# Minibinder designs against a putative phosphoenolpyruvate-dependent sugar phosphotransferase system EIIA 2 from Bifidobacterium tsurumiense

Target: MERIILWHPKPAHTKAELLRKVVQELESRGLVTDSAEIITLLHERENLGSTLLTERLAIPHAQSEAITKAAIVYVATEDPIADWQSASRFIFTFLPEAPDRGDAYAIRDFFIRLADDDVAEALGECDEEQVLELLT

Starting binder: MKKRRRRREERRELLEAAEELFEAFIRRMKDLAEEMREFLEEGEEGGGPDPEGRREIEREYRRFRNKFNVYLDMLEIFLRFVEGLVEREER

This is the structural model for those sequences.
């Protein structure tokens, strides 16, 4: 499972800019085969309802055959994104349809950590140095 | 070290992994239900809602529902992983 940190990426003032930035990072690493599909899936899920777990932290997620390996992309934006409920921290979760066993267990462990409210609150406020410890 | 014994152990491990995830989510959902109950009790102490108070209750209910749905998504995703892993190993 890939773990990527984007700390204060630019440009990232709107939902559309952030989605493009994150998916471009996945594409550059060979983690997606259809960037437009992934952006569409992310929009479709957010349209069903907010993925905020805390006031600052959203969990955007997509599952697709176009995702080649499980990946978590943690983003801290410099300013809150107004058209994304003023969220400023994001854990994008990109999931293949058929992960290997190791990735499936790593994803399960990550989901268990997100179910801990203290961990979710810390992920919404932590420093860059603390991100990997909190995610593993 | 036989393939048949290894397959049974792997299936048991997947089931245990699923049970641990269920338990974590059940605990979190109980906490969310308690938070919602406390919010509703505070609203009743205020002597009944005006139109703005009603909109606030609706926003808080939607916020709790949205969190619940994120956890349901995660659970459904993992159960699909388990199903897919079992199917590939049987082929």
């Amino acid at each position: 499972m890939e773990r990527i940190i984007l700390w204060h990426p630019k440009p990232a003032h709107t939902k559309a800019e952030l989605l493009r930035k994150v998916v471009q990072e996945l594409e550059s690493r060979g983690l997606v085969t259809d960037s437009a599909e992934i952006i569409t899936l992310l929009h479709e899920r957010e349209n069903l309802g907010s993925t905020l777990l805390t006031e600052r932290l959203a969990i955007p997620h997509a599952q697709s055959e176009a995702i080649t390996k499980a990946a978590i992309v943690y983003v801290a934006t410099e300013d809150p994104i107004a058209d994304w409920q003023s969220a400023s921290r994001f854990i994008f979760t990109f999931l293949p349809e058929a992960p290997d066993r190791g990735d499936a267990y790593a994803i399960r462990d990550f989901f268990i950590r997100l179910a801990d409210d203290d961990v979710a609150e810390a992920l919404g406020e932590c420093d860059e140095e603390q991100v990997l410890e909190l995610l593993t | 070290m036989k393939k048949r014994r290894r397959r049974r152990e792997e299936r048991r491990e997947l089931l245990e992994a699923a049970e641990e995830l269920f338990e974590a989510f059940i605990r979190r959902m109980k906490d969310l239900a308690e938070e919602m109950r406390e919010f509703l009790e505070e609203g009743e102490e205020g002597g009944g809602p005006d139109p703005e108070g009603r909109r606030e209750i609706e926003r808080e209910y939607r916020r709790f529902r949205n969190k619940f749905n994120v956890y349901l998504d995660m659970l459904e995703i993992f159960l699909r992983f388990v199903e897919g892993l079992v199917e590939r190993e049987e082929r």

All structures and effects on binding are computed predictions, not measurements.

## Design 1

Modelling Glu10Val/Glu20Gly/Arg28Leu/Asp73Ser suggests much poorer binding. On the binder's first helix, position 10 lets go of target Arg101, while 20 and 28 lose salt bridges to target Arg108 and Asp117. On the second, Ser73 only grazes target Arg45 and His61, which aspartate held through polar bonds. Removing so many complementary charges probably explains the drop.

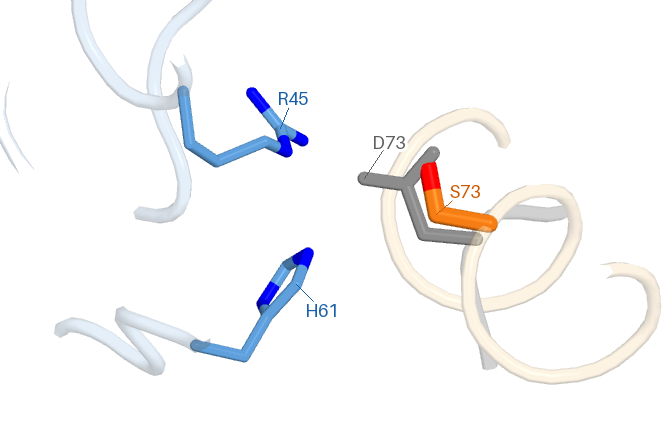
Asp73Ser beside target Arg45 and His61, with the old side chain gray, the new one orange and target residues blue. Here and below, any dashes link polar atoms that lie close in one sampled model; the text counts only contacts that most of the models share.

## Design 2

The Leu21Ile/Phe25Leu/Met74Lys/Phe78Met variant is predicted to associate far less readily than the parent sequence. It yields no reliable bound structure. The original residues, from both helices, covered the patch around target Phe111, where burying lysine's charge is plausibly costly.

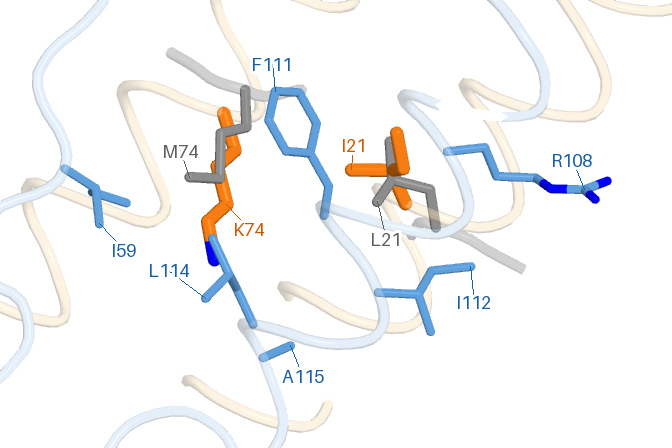
Met74Lys and Leu21Ile with target Arg108, Phe111, Ile112 and Leu114.

## Design 3

Variant Glu10Ile/Arg28Lys/Met74Phe is predicted to roughly preserve affinity. Ile10 still rests against target Arg101, and Lys28 keeps the salt bridge to target Asp117. Phe74 retains methionine's contacts and adds target Ile59 and His61, but polar bonds disappear elsewhere. The parent sequence stays.

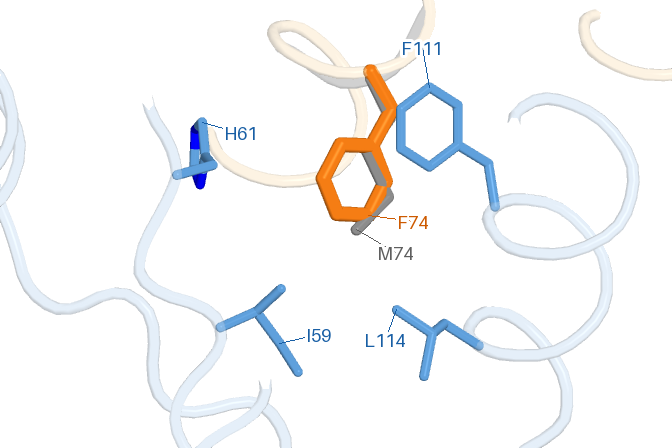
Met74Phe among target Ile59, His61, Phe111 and Leu114.

## Design 4

On this prediction, Glu20Gln/Glu60Arg/Asn66Ser would make binding much weaker. Gln20 reduces the salt bridge with target Arg108 to a hydrogen bond, and position 60 remains out of contact. Ser66 hydrogen-bonds to the target loop at Ser50 and Leu52, while binder Tyr71 loses its bond to target Leu114's backbone. These shifts hardly explain so large a drop.

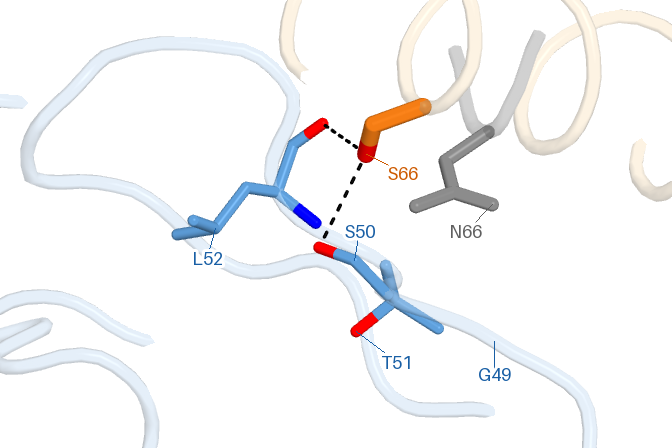
Asn66Ser beside target residues Gly49 to Leu52.

## Design 5

The short version for Leu14Phe/Glu20Ser/Phe78Leu/Leu85Ile: likely worse binding. The binder shifts, with Phe14 trading target Arg101 for Arg108. Ser20 forms no salt bridge, Leu78 loses target Ala104, and Ile85 only brushes target Arg101. The grip on this target helix appears to loosen.

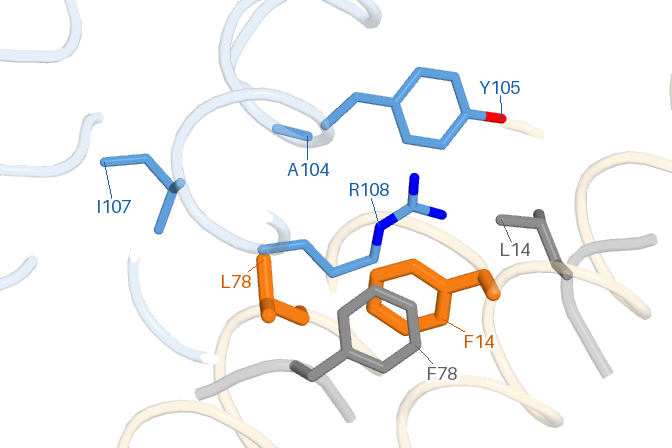
Leu14Phe and Phe78Leu with target Ala104, Tyr105 and Arg108, the old binder overlaid on the new pose.

## Design 6

Modelling Glu10Ile/Glu58Gln/Asn69Gly/Glu87Lys suggests poorer binding. Ile10 keeps contact with target Arg101 without the hydrogen bond, and the other positions have little or no target contact. Binder Tyr71 again loses its bond to target Leu114. Glycine may destabilize the second helix, but the cause is unclear.

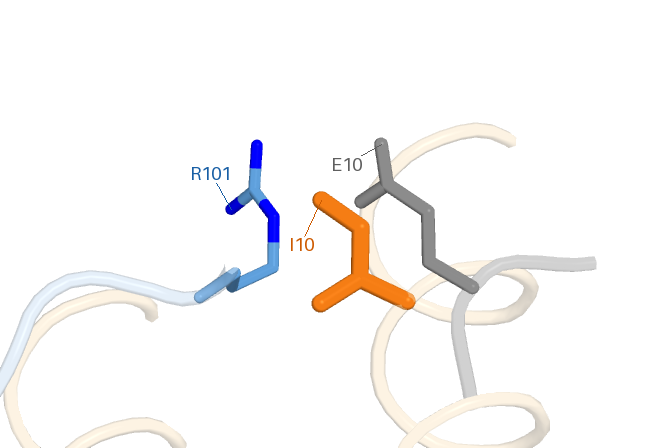
Glu10Ile beside target Arg101.

## Design 7

The Glu10Ile/Glu13Asn/Leu21Val variant is predicted to associate more readily and becomes the parent sequence. Ile10 lies against target Arg101, Asn13 skims target Tyr105, and the smaller Val21 keeps target Arg108 and Phe111 while releasing Ile112. Binder Met74 and Ile77 newly reach target Ile59 and Gln63. The helices may settle better, though no single change can be credited.

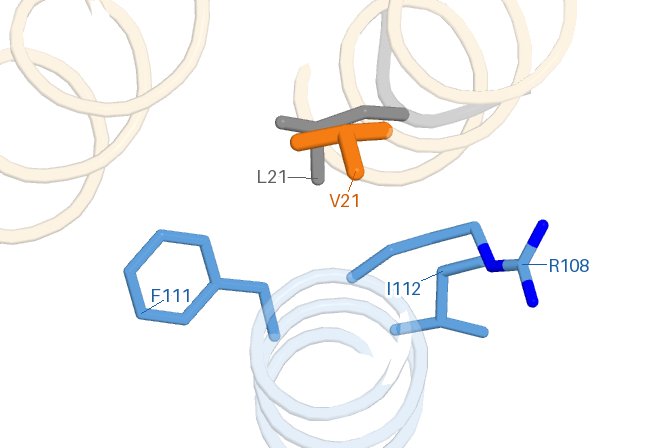
Leu21Val facing target Arg108, Phe111 and Ile112.

## Design 8

Variant Phe25Met/Phe78Tyr/Phe81Ile/Gly84Asn is predicted to enhance affinity, and all four changes carry into the parent sequence. Met25 keeps target Phe111 but releases Ala115, and Ile81 keeps target Pro99 and Ile107 but releases Leu95. Tyr78 preserves the ring's packing and adds a hydrogen bond to target Ala104's backbone. Where glycine made no contact, Asn84 bonds to target Glu97's backbone and touches Ala98. Adding polar anchors around a retained nonpolar core may be what helps.

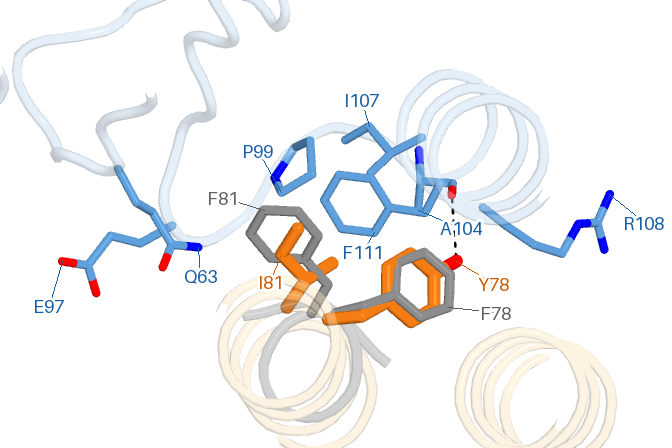
Phe78Tyr and Phe81Ile with target Pro99, Ala104, Ile107, Arg108 and Phe111.

## Design 9

On this prediction, Ala17Gly/Met74Trp/Ile77Asn/Ile81Asp would make binding much weaker. The binder moves, Gly17 leaves target Tyr105, and bulky Trp74 trades target Leu114 for Arg108. Asn77 turns from target Phe111 to Gln63, and Asp81 loses target Ile107. Polar groups probably suit this greasy surface poorly.

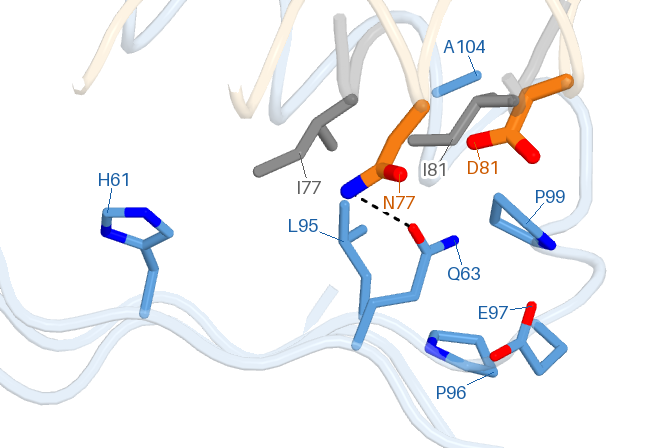
Ile81Asp and Ile77Asn near target Gln63, Leu95 and Pro99.

## Design 10

The short version for Glu20Gln/Leu40Lys/Arg63Leu/Asn66Ser: likely worse binding. Leu63 gains target Leu52 and Thr54, Ser66 hydrogen-bonds to the same loop, and position 40 stays out of contact. However, Gln20 gives up the salt bridge to target Arg108, and binder Glu89 loses its bridge to target Arg101. Together these losses may outweigh the gains.

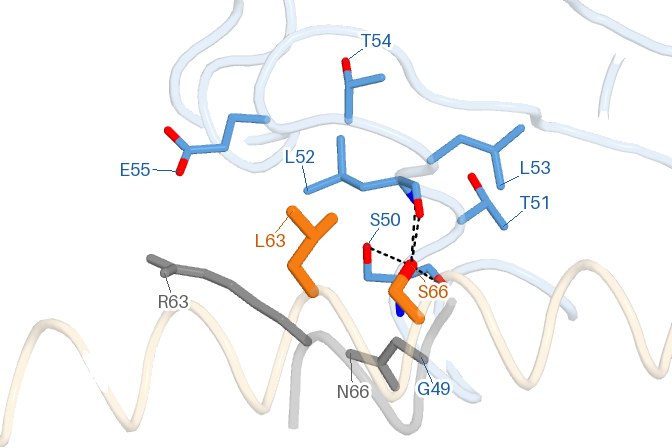
Asn66Ser and Arg63Leu along target residues Gly49 to Glu55.

## Design 11

Modelling Asp73Leu/Ile77Thr/Tyr78Asp suggests much poorer binding, with no dependable bound structure. Leucine cannot replace aspartate's polar bonds to target Arg45 and His61. Threonine and aspartate also replace residues that covered target Phe111, so the chemistry seems mismatched at both sites.

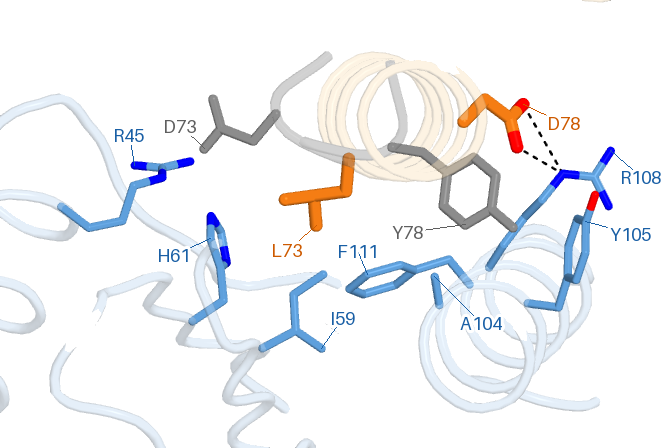
Tyr78Asp and Asp73Leu with target Arg45, His61, Arg108 and Phe111.

## Design 12

The Glu20Asp/Tyr71Phe/Tyr78Trp/Arg88Trp variant is predicted to associate far less readily. Asp20 loses the salt bridge to target Arg108, presumably being too short. Phe71 loses both packing and a hydrogen bond with target Leu114. Trp78 keeps its packing but not the bond to target Ala104, and Trp88 loses arginine's faint contact with the target loop around Pro99.

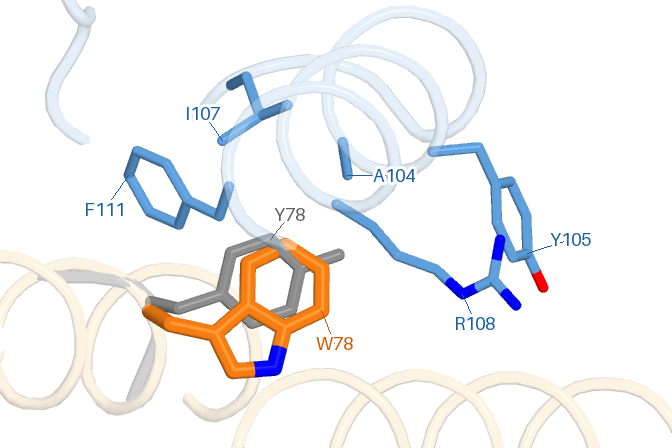
Tyr78Trp against target Ala104, Ile107, Arg108 and Phe111.

## Design 13

Variant Glu20Gln/Glu58Gln/Asn66Ala/Tyr78Phe is predicted to leave affinity about the same, so the parent sequence stays. Gln20 still hydrogen-bonds to target Arg108, Gln58 makes no contact, and Ala66 keeps target Ser50. Phe78 loses target Ala104 but retains its other packing. Neither the charge at 20 nor the hydroxyl at 78 appears essential.

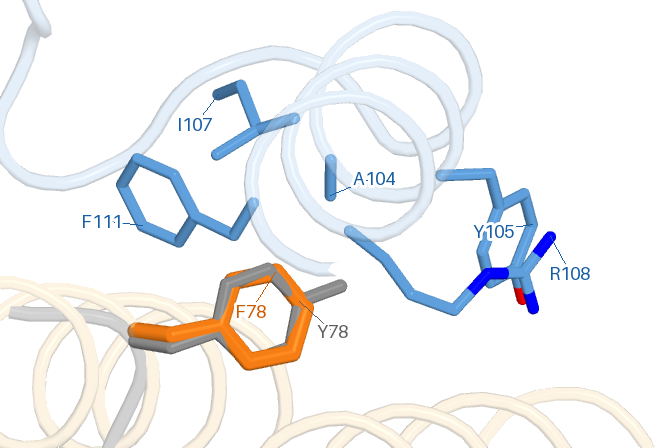
Tyr78Phe against target Ala104, Ile107, Arg108 and Phe111.

## Design 14

On this prediction, Leu14Val/Val70Arg/Ile81Leu/Glu89Lys would make binding much weaker. Val14 trades target Tyr105 for Arg101, and Leu81 adds target Ala104. Arg70 bonds to the target loop's backbone but sits near target Arg45, while Lys89 loses the salt bridge to target Arg101. Positive charges facing these arginines are a plausible cause.

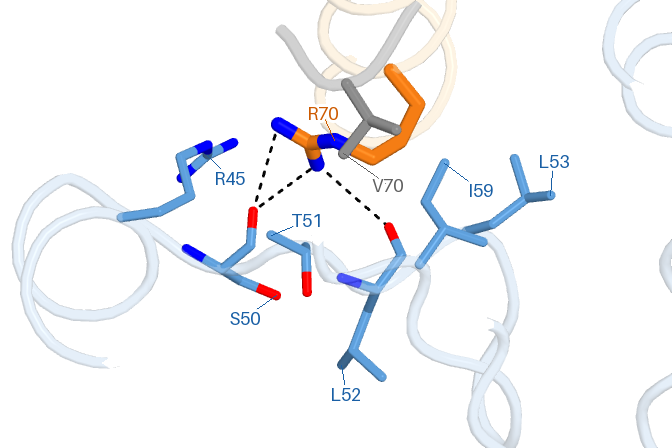
Val70Arg near target Arg45, Ser50, Leu52 and Ile59.

## Design 15

The short version for Glu60Arg/Val70Leu/Arg91Gln: likely little change, and the parent sequence stays. Positions 60 and 91 remain out of contact. Leu70 keeps target Thr51 and Leu53 and reaches Ile59, a gain perhaps offset by binder Tyr71 losing its hydrogen bond.

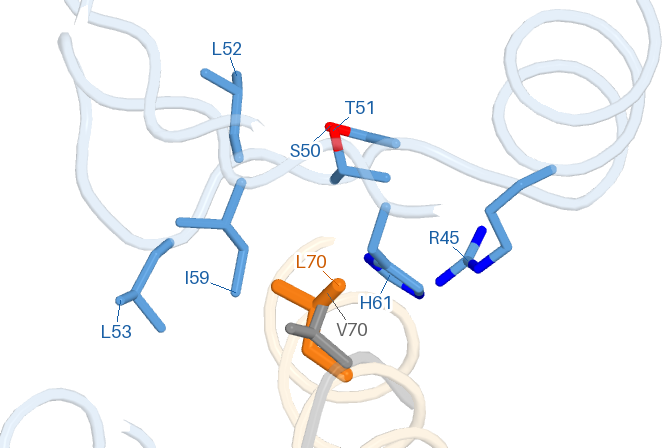
Val70Leu beside target Thr51, Leu53 and Ile59.

## Design 16

Modelling Leu14Phe/Glu20Asn/Met74Leu/Ile77Thr suggests much poorer binding. Phe14 spreads onto target Ala104 and Arg108, but Asn20 loses Arg108 entirely. Leu74 loses target Leu114, and Thr77 leaves target Phe111 for Gln63 and Leu95. Thinner central packing probably contributes.

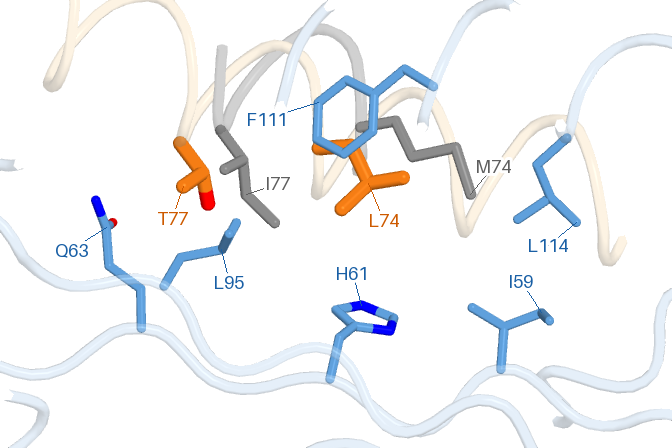
Ile77Thr and Met74Leu with target Gln63, Leu95, Phe111 and Leu114.

## Design 17

The Val70Met/Ile77Asn/Asn84Ile variant is predicted to associate less readily. Met70 adds target Ile59, but Asn77 abandons target Phe111, and Ile84 cannot hydrogen-bond to target Glu97's backbone. Every design with a polar residue at 77 has fared worse, though always alongside other changes.

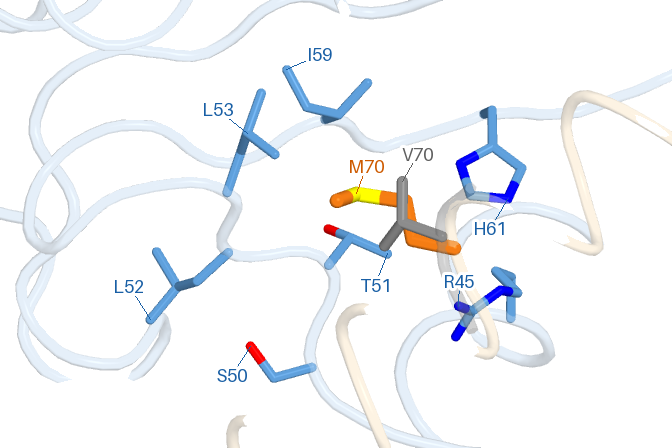
Val70Met beside target Thr51, Leu53 and Ile59.

## Design 18

Variant Arg63Leu/Asn66Ser/Val70Leu is predicted to roughly preserve affinity and is not carried forward. Leu63 and Ser66 again engage the target loop around Leu52, and Leu70 reaches target Ile59. Binder Lys67 and Tyr71 lose hydrogen bonds to the target backbone, which may cancel the benefit.

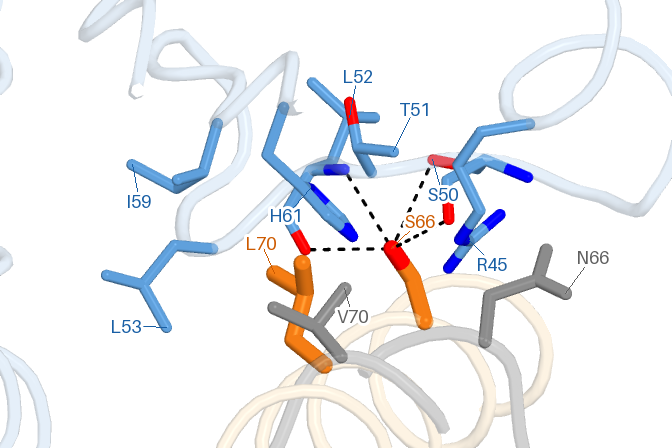
Val70Leu and Asn66Ser with target Ser50, Leu52, Leu53 and Ile59.

## The best design

Design 8 is the best overall, carrying Glu10Ile/Glu13Asn/Leu21Val/Phe25Met/Phe78Tyr/Phe81Ile/Gly84Asn. It is predicted to bind far better than the starting binder, with a confidently modelled interface.

Final binder: MKKRRRRREIRRNLLEAAEEVFEAMIRRMKDLAEEMREFLEEGEEGGGPDPEGRREIEREYRRFRNKFNVYLDMLEIYLRIVENLVEREER

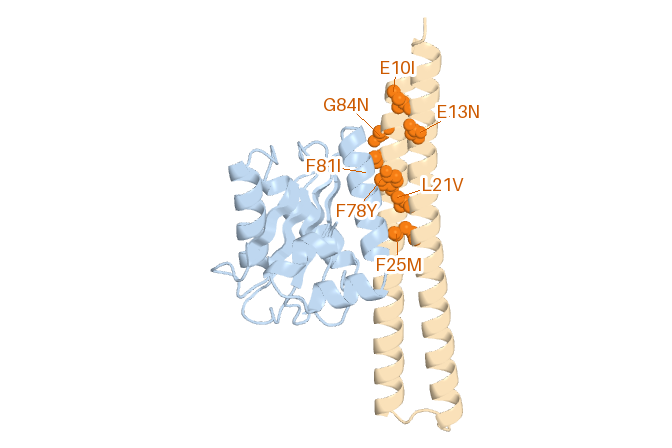
The whole final complex, with the target pale blue, the binder pale orange and side chains that differ from the start as orange spheres.

## What the target wants

Because changes came in groups, these preferences are inferences. The predictions favor a nonpolar core over target Ile107, Phe111 and Leu114: methionine at binder position 25, methionine or phenylalanine at 74, isoleucine at 77 and 81, and tyrosine or phenylalanine at 78. Ile10, Leu14, Ala17 and Val21 extend it along the target helix from Arg101 to Arg108.

Around that core, they favor binder Asp73 facing target Arg45 and His61, Glu89 facing target Arg101, and arginine or lysine at 28 facing target Asp117. Position 20 suits glutamate, or sometimes glutamine, long enough to reach target Arg108. Binder Tyr71 and Asn84 supply hydrogen bonds to the target backbone, and 70 accepts valine or leucine.

The predictions disfavor polar or charged residues in the core, short side chains at 20, loss of Asp73, and positive charges at 70 or 89. Extra contacts with the target loop around Leu52 bring no predicted gain.